The target is a DUF6984 domain-containing protein from Xanthomonas, and the binder is a 76-residue minibinder made of four helices. Everything said here about structure and binding comes from computer predictions; nothing has been measured at the bench.

Target sequence: MNAAERSRARLREVAAVISFNLNSSHLSMGFNMRPLHAFERSLIQKVADLIPGPAGVVLRYDVDNASAVDCSSDYSKVLFIIDGYEIPPYHGQCHFPVEIRALDSDGGELTVIIYSDSNGRLFELEVIRWDGKAVIDPRRDTLDFY

Starting design: SAEERFIADLARELSALGPGATELDADRVISRVFRRNLRQAFARGAFSDATKEDFLDLYRLIKRHSDELLRLFLDQ

The predicted pose of the binder on its target:
Amino acid sequence: MNAAERSRARLREVAAVISFNLNSSHLSMGFNMRPLHAFERSLIQKVADLIPGPAGVVLRYDVDNASAVDCSSDYSKVLFIIDGYEIPPYHGQCHFPVEIRALDSDGGELTVIIYSDSNGRLFELEVIRWDGKAVIDPRRDTLDFY
Amino acid sequence: SAEERFIADLARELSALGPGATELDADRVISRVFRRNLRQAFARGAFSDATKEDFLDLYRLIKRHSDELLRLFLDQ
């Protein structure tokens, strides 16, 4: 049994335990927007260059036309608003197919995930620190893409 | 395992969301539970590169299917 099949079986287990109603909502309304940080722009531009075909072209456009909204005090969860683009109703998130690793300023190990919405457009950046501590200042010179 | 604990904790905390909870509330729970489980698993010395990849695969799968997950709990 491959990893994807095991993951689906685990998802079914979670589904069997949970029983609440949920309504879709759109995030971006009324939040303070900021320009992308150099770290954010550089890593997303690199990911766009690594993705072949139309999806990479669209991501390059999106990163060049996005503003950021912070969802955490340590800048480890960032939502993007693309100029002239209306975000569709939420239907879960996919991720772009490039693995990203880095080191924090104190040497802590980081993984970066870039998510897309249901239309494949740039939606969220998440920085995960593997020791569970808050993100400090990721070192751009340590970014590694797979 | 860290994955089993994550699934169990997630099920408990999603089940504790009240009526009127949104998909954003669910996303916040998913992220919070994942990050807490990272800290606990790291403290136990659980993470090789291979186990990190498996744990990330599970997290990404949950985020991809969060809408479907929540719909399944609307089933009477």

In the starting model, helices 2 and 3 of the binder lie across the target's strands and the loops beside them. Leu38, Phe47, Lys52 and Leu56 of the binder gather around the target's Trp130, while Arg35 reaches the target's Ser76 and Glu126. Helices 1 and 4 rest against the target's first helix and the residues just after it. Each mutant below is compared with the working design, the best found so far, and takes its place only if it is predicted to bind better.

## F73H

The first mutant carries F73H, near the end of helix 4, and its predicted affinity is about the same, so the working design stays as it is. Phe73 packs on the target's Ile18 and Phe20. His73 instead hydrogen-bonds to the backbone of Ile18 and packs on Ser19. A polar contact seems to make up for the lost nonpolar one.

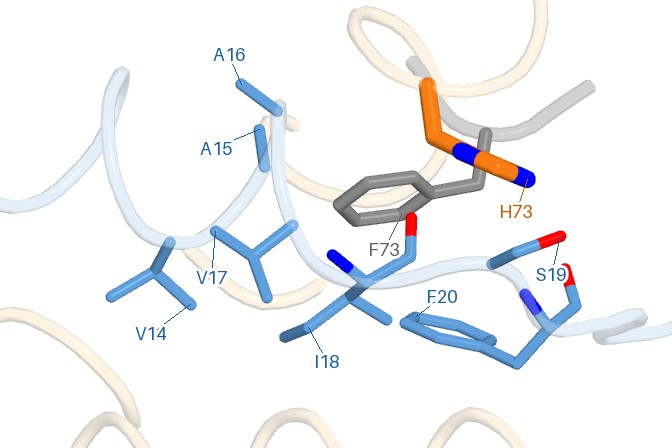
Close-up of F73H near target residues Ile18, Ser19 and Phe20, with the old side chain in gray, the new one in orange and the target's residues in blue. Throughout, dashed lines are the polar contacts of just the one model drawn; the description keeps to bonds found in a majority of the models.

## K52L

In helix 3, K52L is expected to reduce affinity sharply, and it is not kept. Lys52 forms a salt bridge with the target's Glu109 and also packs on Trp130. Leucine could still offer nonpolar bulk to Trp130, but it has no charge to pair with Glu109, which is the likely problem. The model no longer settles on a trustworthy complex.

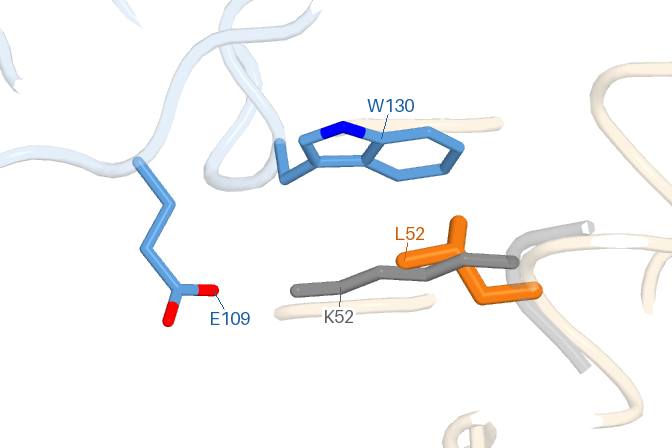
Close-up of K52L beside target residues Glu109 and Trp130, with the mutant laid onto the earlier design's pose.

## L72E

With L72E in helix 4, the modelled interface neither improves nor deteriorates to speak of, and the working design is unchanged. Leu72 packs on the target's Ala15, whereas Glu72 has no lasting contact. Elsewhere, the binder's Arg60 loses its salt bridge with Glu99 as Lys63 gains one with Glu126. The Ala15 contact probably contributes little.

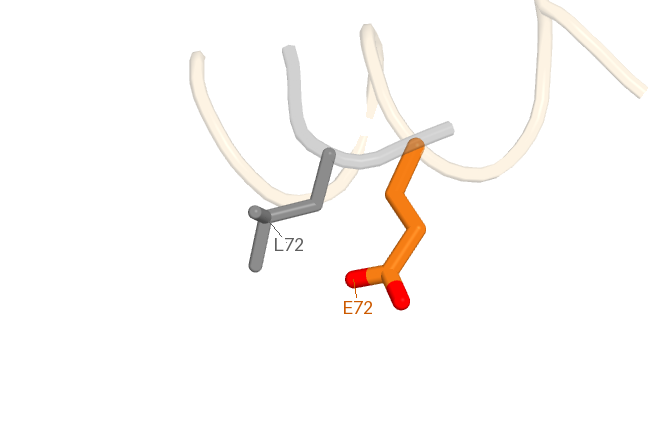
Close-up of L72E, with the old binder laid onto the new pose and no target residue near enough to be drawn.

## R35E

R35E, in the middle of helix 2, is predicted to bind far worse and is dropped. Arg35 pairs with the target's Glu126 and hydrogen-bonds to Ser76 and to the backbone of Ser76 and Val127. Glutamate reverses the charge, so it would probably repel Glu126 where arginine attracts it. No reliable placement of the mutant emerges.

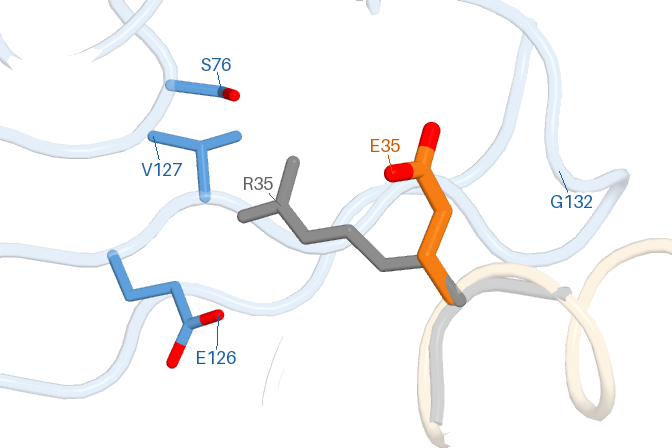
Close-up of R35E near target residues Ser76, Glu126, Val127 and Gly132, with the mutant laid onto the earlier design's pose.

## R35Q with F55M

This mutant pairs R35Q with F55M in helix 3, and predicted affinity is essentially level, so neither replacement is adopted. Gln35 gives up the salt bridge with Glu126 but hydrogen-bonds to the backbone of the target's Gly132 and packs there. Met55 packs on Trp130, which Phe55 only grazes. Glutamine is polar and uncharged, which may make it easier to accommodate than glutamate, but Met55 could also be compensating; the pair can't be separated.

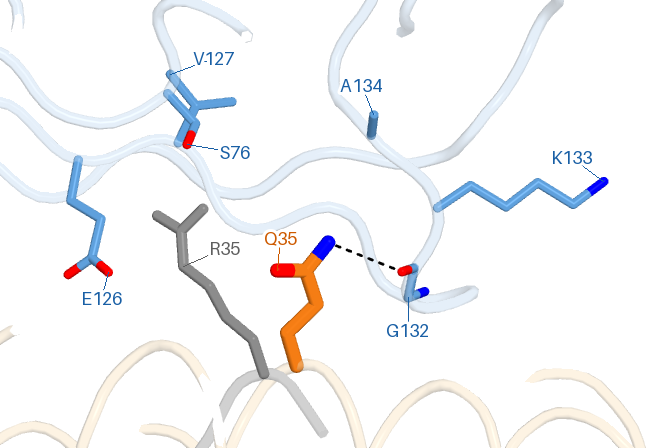
Close-up of R35Q near target residues Ser76, Glu126, Val127 and Gly132.

## D27S with R60L

D27S in helix 2 and R60L in helix 3 arrive together, and the mutant is predicted to bind better. Both are carried forward. Asp27 has a salt bridge with the target's Lys77 but sits near the like-charged Glu124; Ser27 hydrogen-bonds to Tyr90 and Gln93 and packs on Tyr90. Arg60 packs on His95 and pairs with Glu99; Leu60 keeps His95 and adds Ile113 and Tyr115. Nonpolar leucine plausibly suits those neighbors, but the pose also shifts, and nothing shows which replacement matters more.

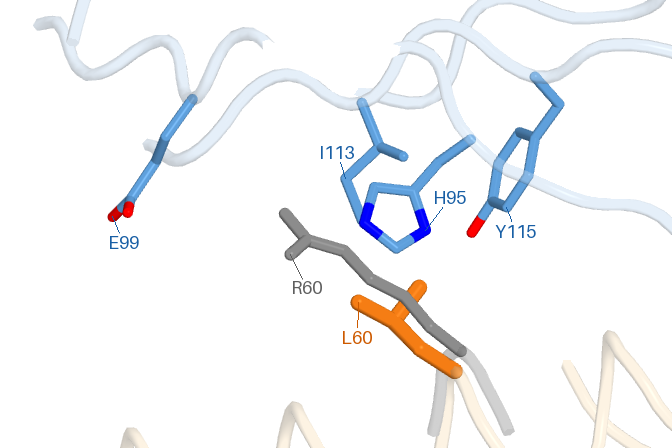
Close-up of R60L near target residues His95, Glu99, Ile113 and Tyr115.

## Q76K

Q76K changes the binder's last residue, and the prediction barely moves; the working design stands. Neither Gln76 nor Lys76 holds a steady contact with the target. The pose shifts and the binder's Leu24 comes to pack on Val17, with no clear benefit. A side chain this far from the target has little to act on.

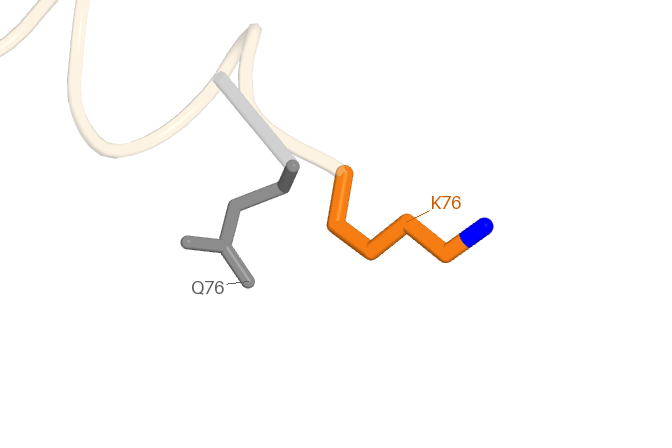
Close-up of Q76K, with the old binder laid onto the new pose and no target residue near enough to be drawn.

## R35L

Back in helix 2, R35L makes the modelled interface deteriorate badly, and the replacement is discarded. In the current model Arg35 hydrogen-bonds to the target's Ser76 and pairs with Glu126. Leucine can do neither, which probably leaves those polar partners unsatisfied. The predicted complex loses its definition.

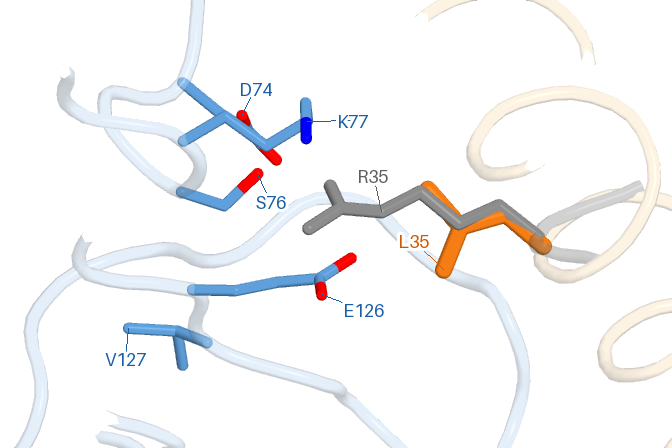
Close-up of R35L near target residues Ser76, Lys77, Glu126 and Val127, with the mutant laid onto the earlier design's pose.

## R35M

R35M tries a longer nonpolar side chain at the same place, and predicted affinity is again much lower; Arg35 remains. Methionine comes closer to arginine's length than leucine does, yet it can't replace the salt bridge with Glu126 or the hydrogen bond to Ser76. That suggests length alone is not enough here.

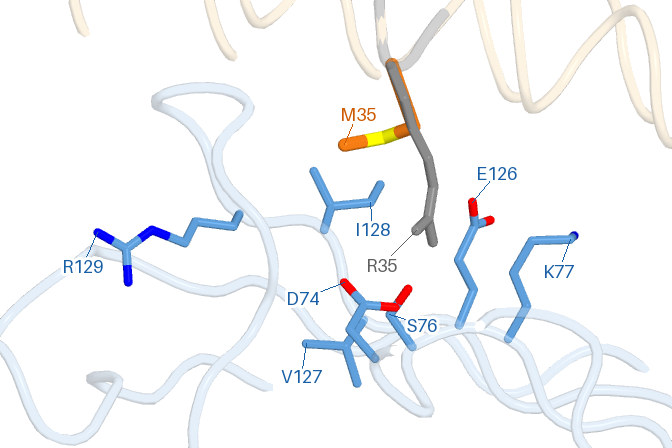
Close-up of R35M near target residues Ser76, Lys77, Glu126 and Val127, with the mutant laid onto the earlier design's pose.

## L56V

L56V, in helix 3, is a small trim, and it is expected to reduce affinity greatly. The working design keeps Leu56, which packs on the target's Ile113 and Trp130. Valine is also nonpolar but smaller, so it probably fills the space between them less well. The size of the predicted loss is more than these two contacts would suggest.

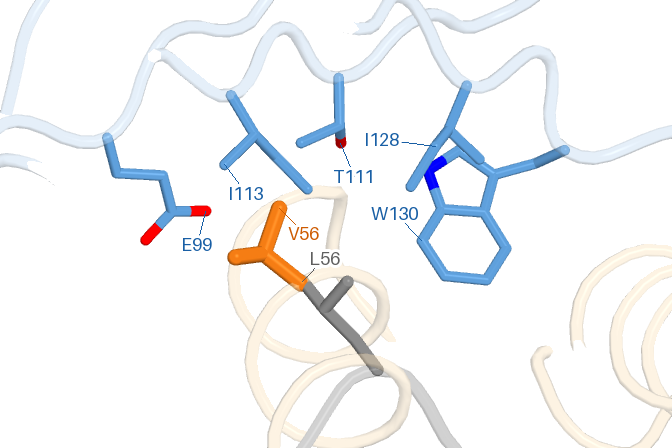
Close-up of L56V near target residues Thr111, Ile113 and Trp130, with the mutant laid onto the earlier design's pose.

## K63T

Near the end of helix 3, K63T is predicted to bind far worse and goes no further. Lys63 packs on the target's Gln93 and Tyr115, and its backbone hydrogen-bonds to the backbone of Gln93. It also sits close to Lys77, a like charge, so losing the lysine might have looked harmless. Threonine is shorter and likely gives up much of the packing.

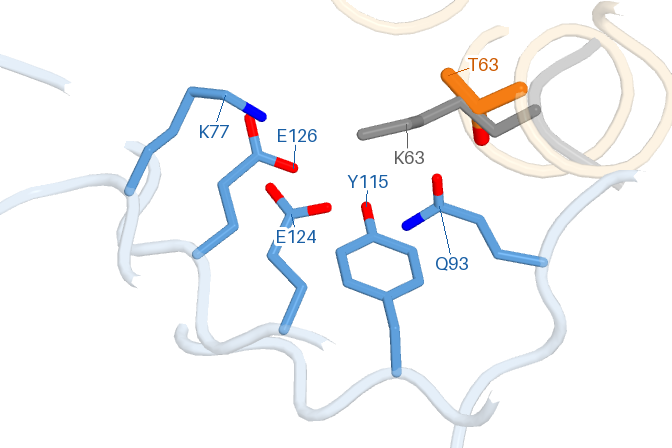
Close-up of K63T near target residues Lys77, Gln93, Tyr115 and Glu126, with the mutant laid onto the earlier design's pose.

## A11I with F34V

A11I in helix 1 and F34V in helix 2 are made together, and predicted affinity falls steeply; both are set aside. Ala11 has no steady contact with the target at this stage, while Phe34 packs on Ile128 and Trp130. Valine lacks the aromatic ring and much of the bulk, a plausible cause, but the larger side chain at position 11 can't be ruled out.

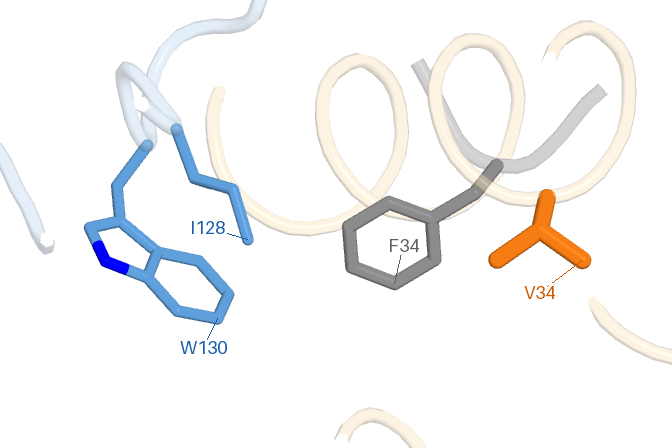
Close-up of F34V near target residues Ile128 and Trp130, with the mutant laid onto the earlier design's pose.

## F42S

For F42S, at the end of helix 2, the modelled interface improves, and Ser42 joins the working design. Phe42 packs on the target's Asp131, and so does Ser42, so the listed contact is the same. A small polar side chain is probably a better neighbor for a charged aspartate than a large nonpolar ring.

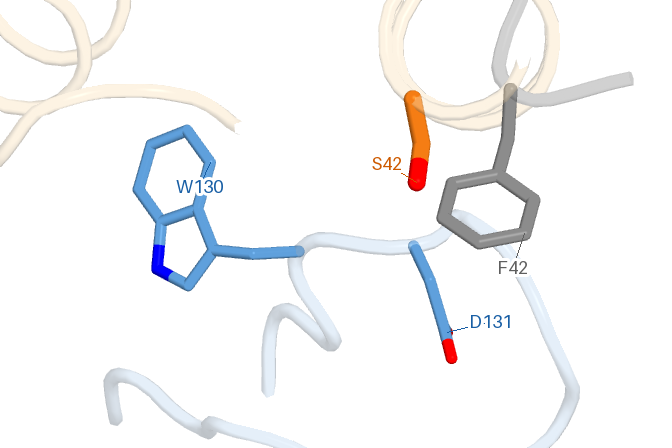
Close-up of F42S near target residues Trp130 and Asp131.

## E53R with L61F

E53R and L61F, both in helix 3, leave the predicted affinity about where it was, and neither is kept. Glu53 lies near the target's Glu99, a like charge. Arg53 pairs with Glu99 but now sits near Arg101, so one repulsion may simply replace another. Leu61 packs on Ser7, a contact Phe61 loses as the pose shifts.

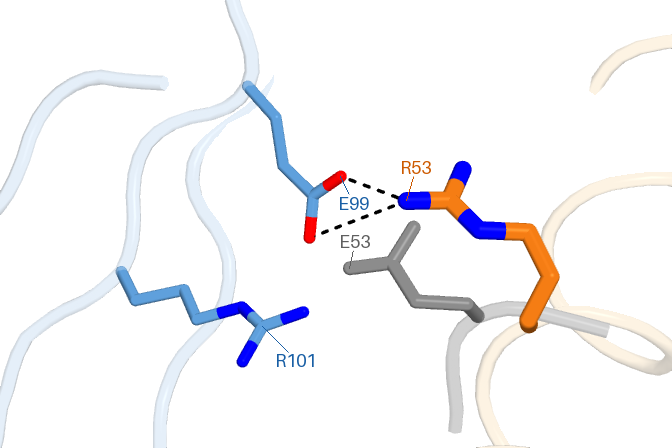
Close-up of E53R near target residues Glu99 and Arg101.

## S66P

S66P, at the start of helix 4, is predicted to bind better, and Pro66 enters the working design. Ser66 only skims the target's Tyr90 and Gly92, whereas Pro66 packs on Gly92. The added nonpolar contact may help, though the whole pose shifts too, and one small contact may not be the full explanation.

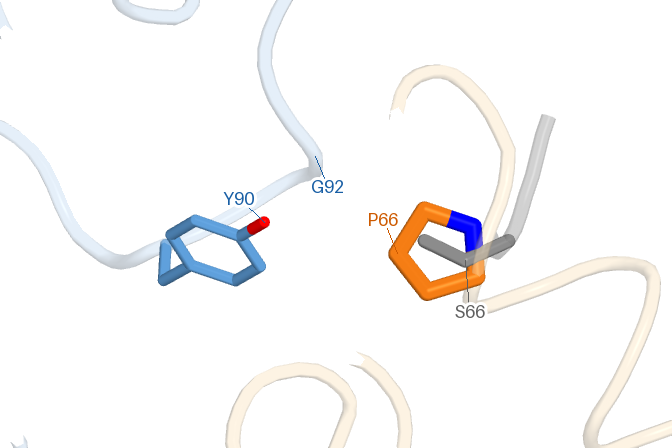
Close-up of S66P near target residues Tyr90 and Gly92, with the old binder laid onto the new pose.

## L38H

L38H, in helix 2, is expected to cost a great deal of affinity, so Leu38 stays. Leu38 packs on the target's Trp130. Histidine has a ring of its own but is more polar, and it is probably a poorer partner for this nonpolar surface. The mutant has no dependable modelled pose.

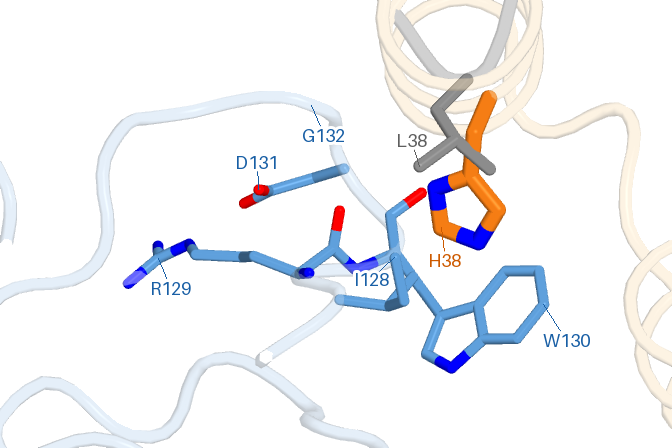
Close-up of L38H near target residues Ile128, Trp130, Asp131 and Gly132, with the mutant laid onto the earlier design's pose.

## R39Y with L60K

R39Y in helix 2 and L60K in helix 3 are tested as a pair, and the mutant is predicted to bind much worse; neither is retained. Arg39 packs on the target's Gly132, and Leu60 on His95, Ile113 and Tyr115. Placing a charged lysine among those last three is a likely fault, but the tyrosine may share the blame.

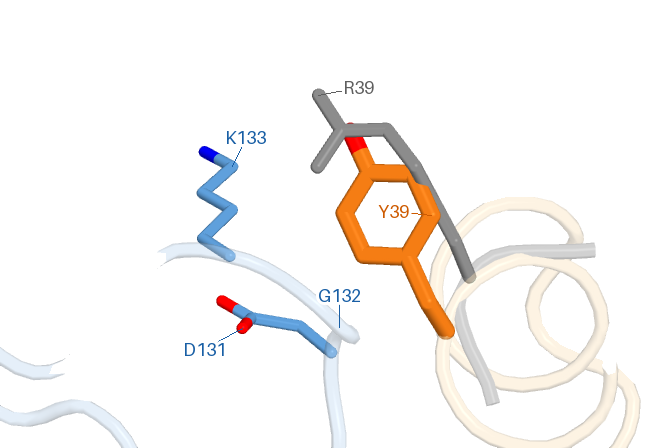
Close-up of R39Y near target residues Asp131, Gly132 and Lys133, with the mutant laid onto the earlier design's pose.

## The best design

The best design overall is the one that carries D27S, R60L, F42S and S66P. It is predicted to bind far better than the starting design, and its modelled interface is confident.

Final design: SAEERFIADLARELSALGPGATELDASRVISRVFRRNLRQASARGAFSDATKEDFLDLYLLIKRHPDELLRLFLDQ

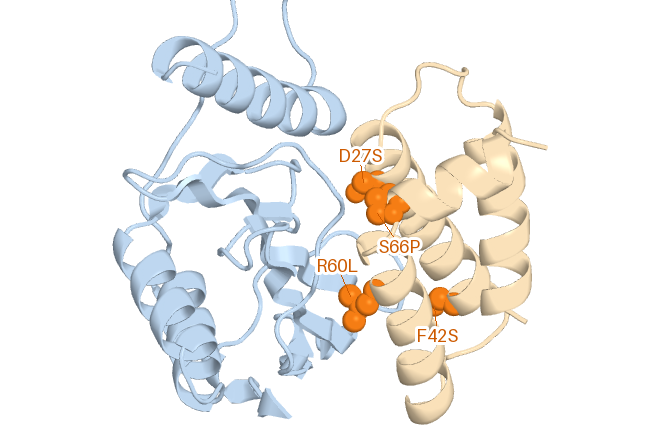
The whole final complex, with the target in pale blue, the binder in pale orange and the side chains that differ from the start as orange spheres.

## What this target wants from a binder

The predictions favor a nonpolar core around the target's Trp130, Ile113 and Ile128. Leu38 and Leu56 supply it, and both a more polar side chain at 38 and a smaller one at 56 are predicted to be costly. Phe34 probably belongs to this core as well, though it was only changed alongside Ala11. Position 60 appears to prefer leucine to a charged side chain, but both tests there came with a second replacement.

Around that core, the target asks for well-placed positive charge. Lys52 answers Glu109, and Arg35 answers Glu126 while also bonding to Ser76. Glutamate, leucine and methionine all fail at 35 in the models; glutamine holds level, but only together with F55M. Lys63 also looks worth keeping, for its reach as much as its charge.

At the rim, the predictions favor small changes that suit the immediate neighbor: serine at 42 beside Asp131, proline at 66 against Gly92 and, less certainly, serine at 27 near Tyr90 and Gln93. Positions 72, 73 and 76 tolerate the replacements tried, so they offer little to gain. The things to avoid are trimming or adding polarity to the core, and removing the charges that pair with Glu109 and Glu126.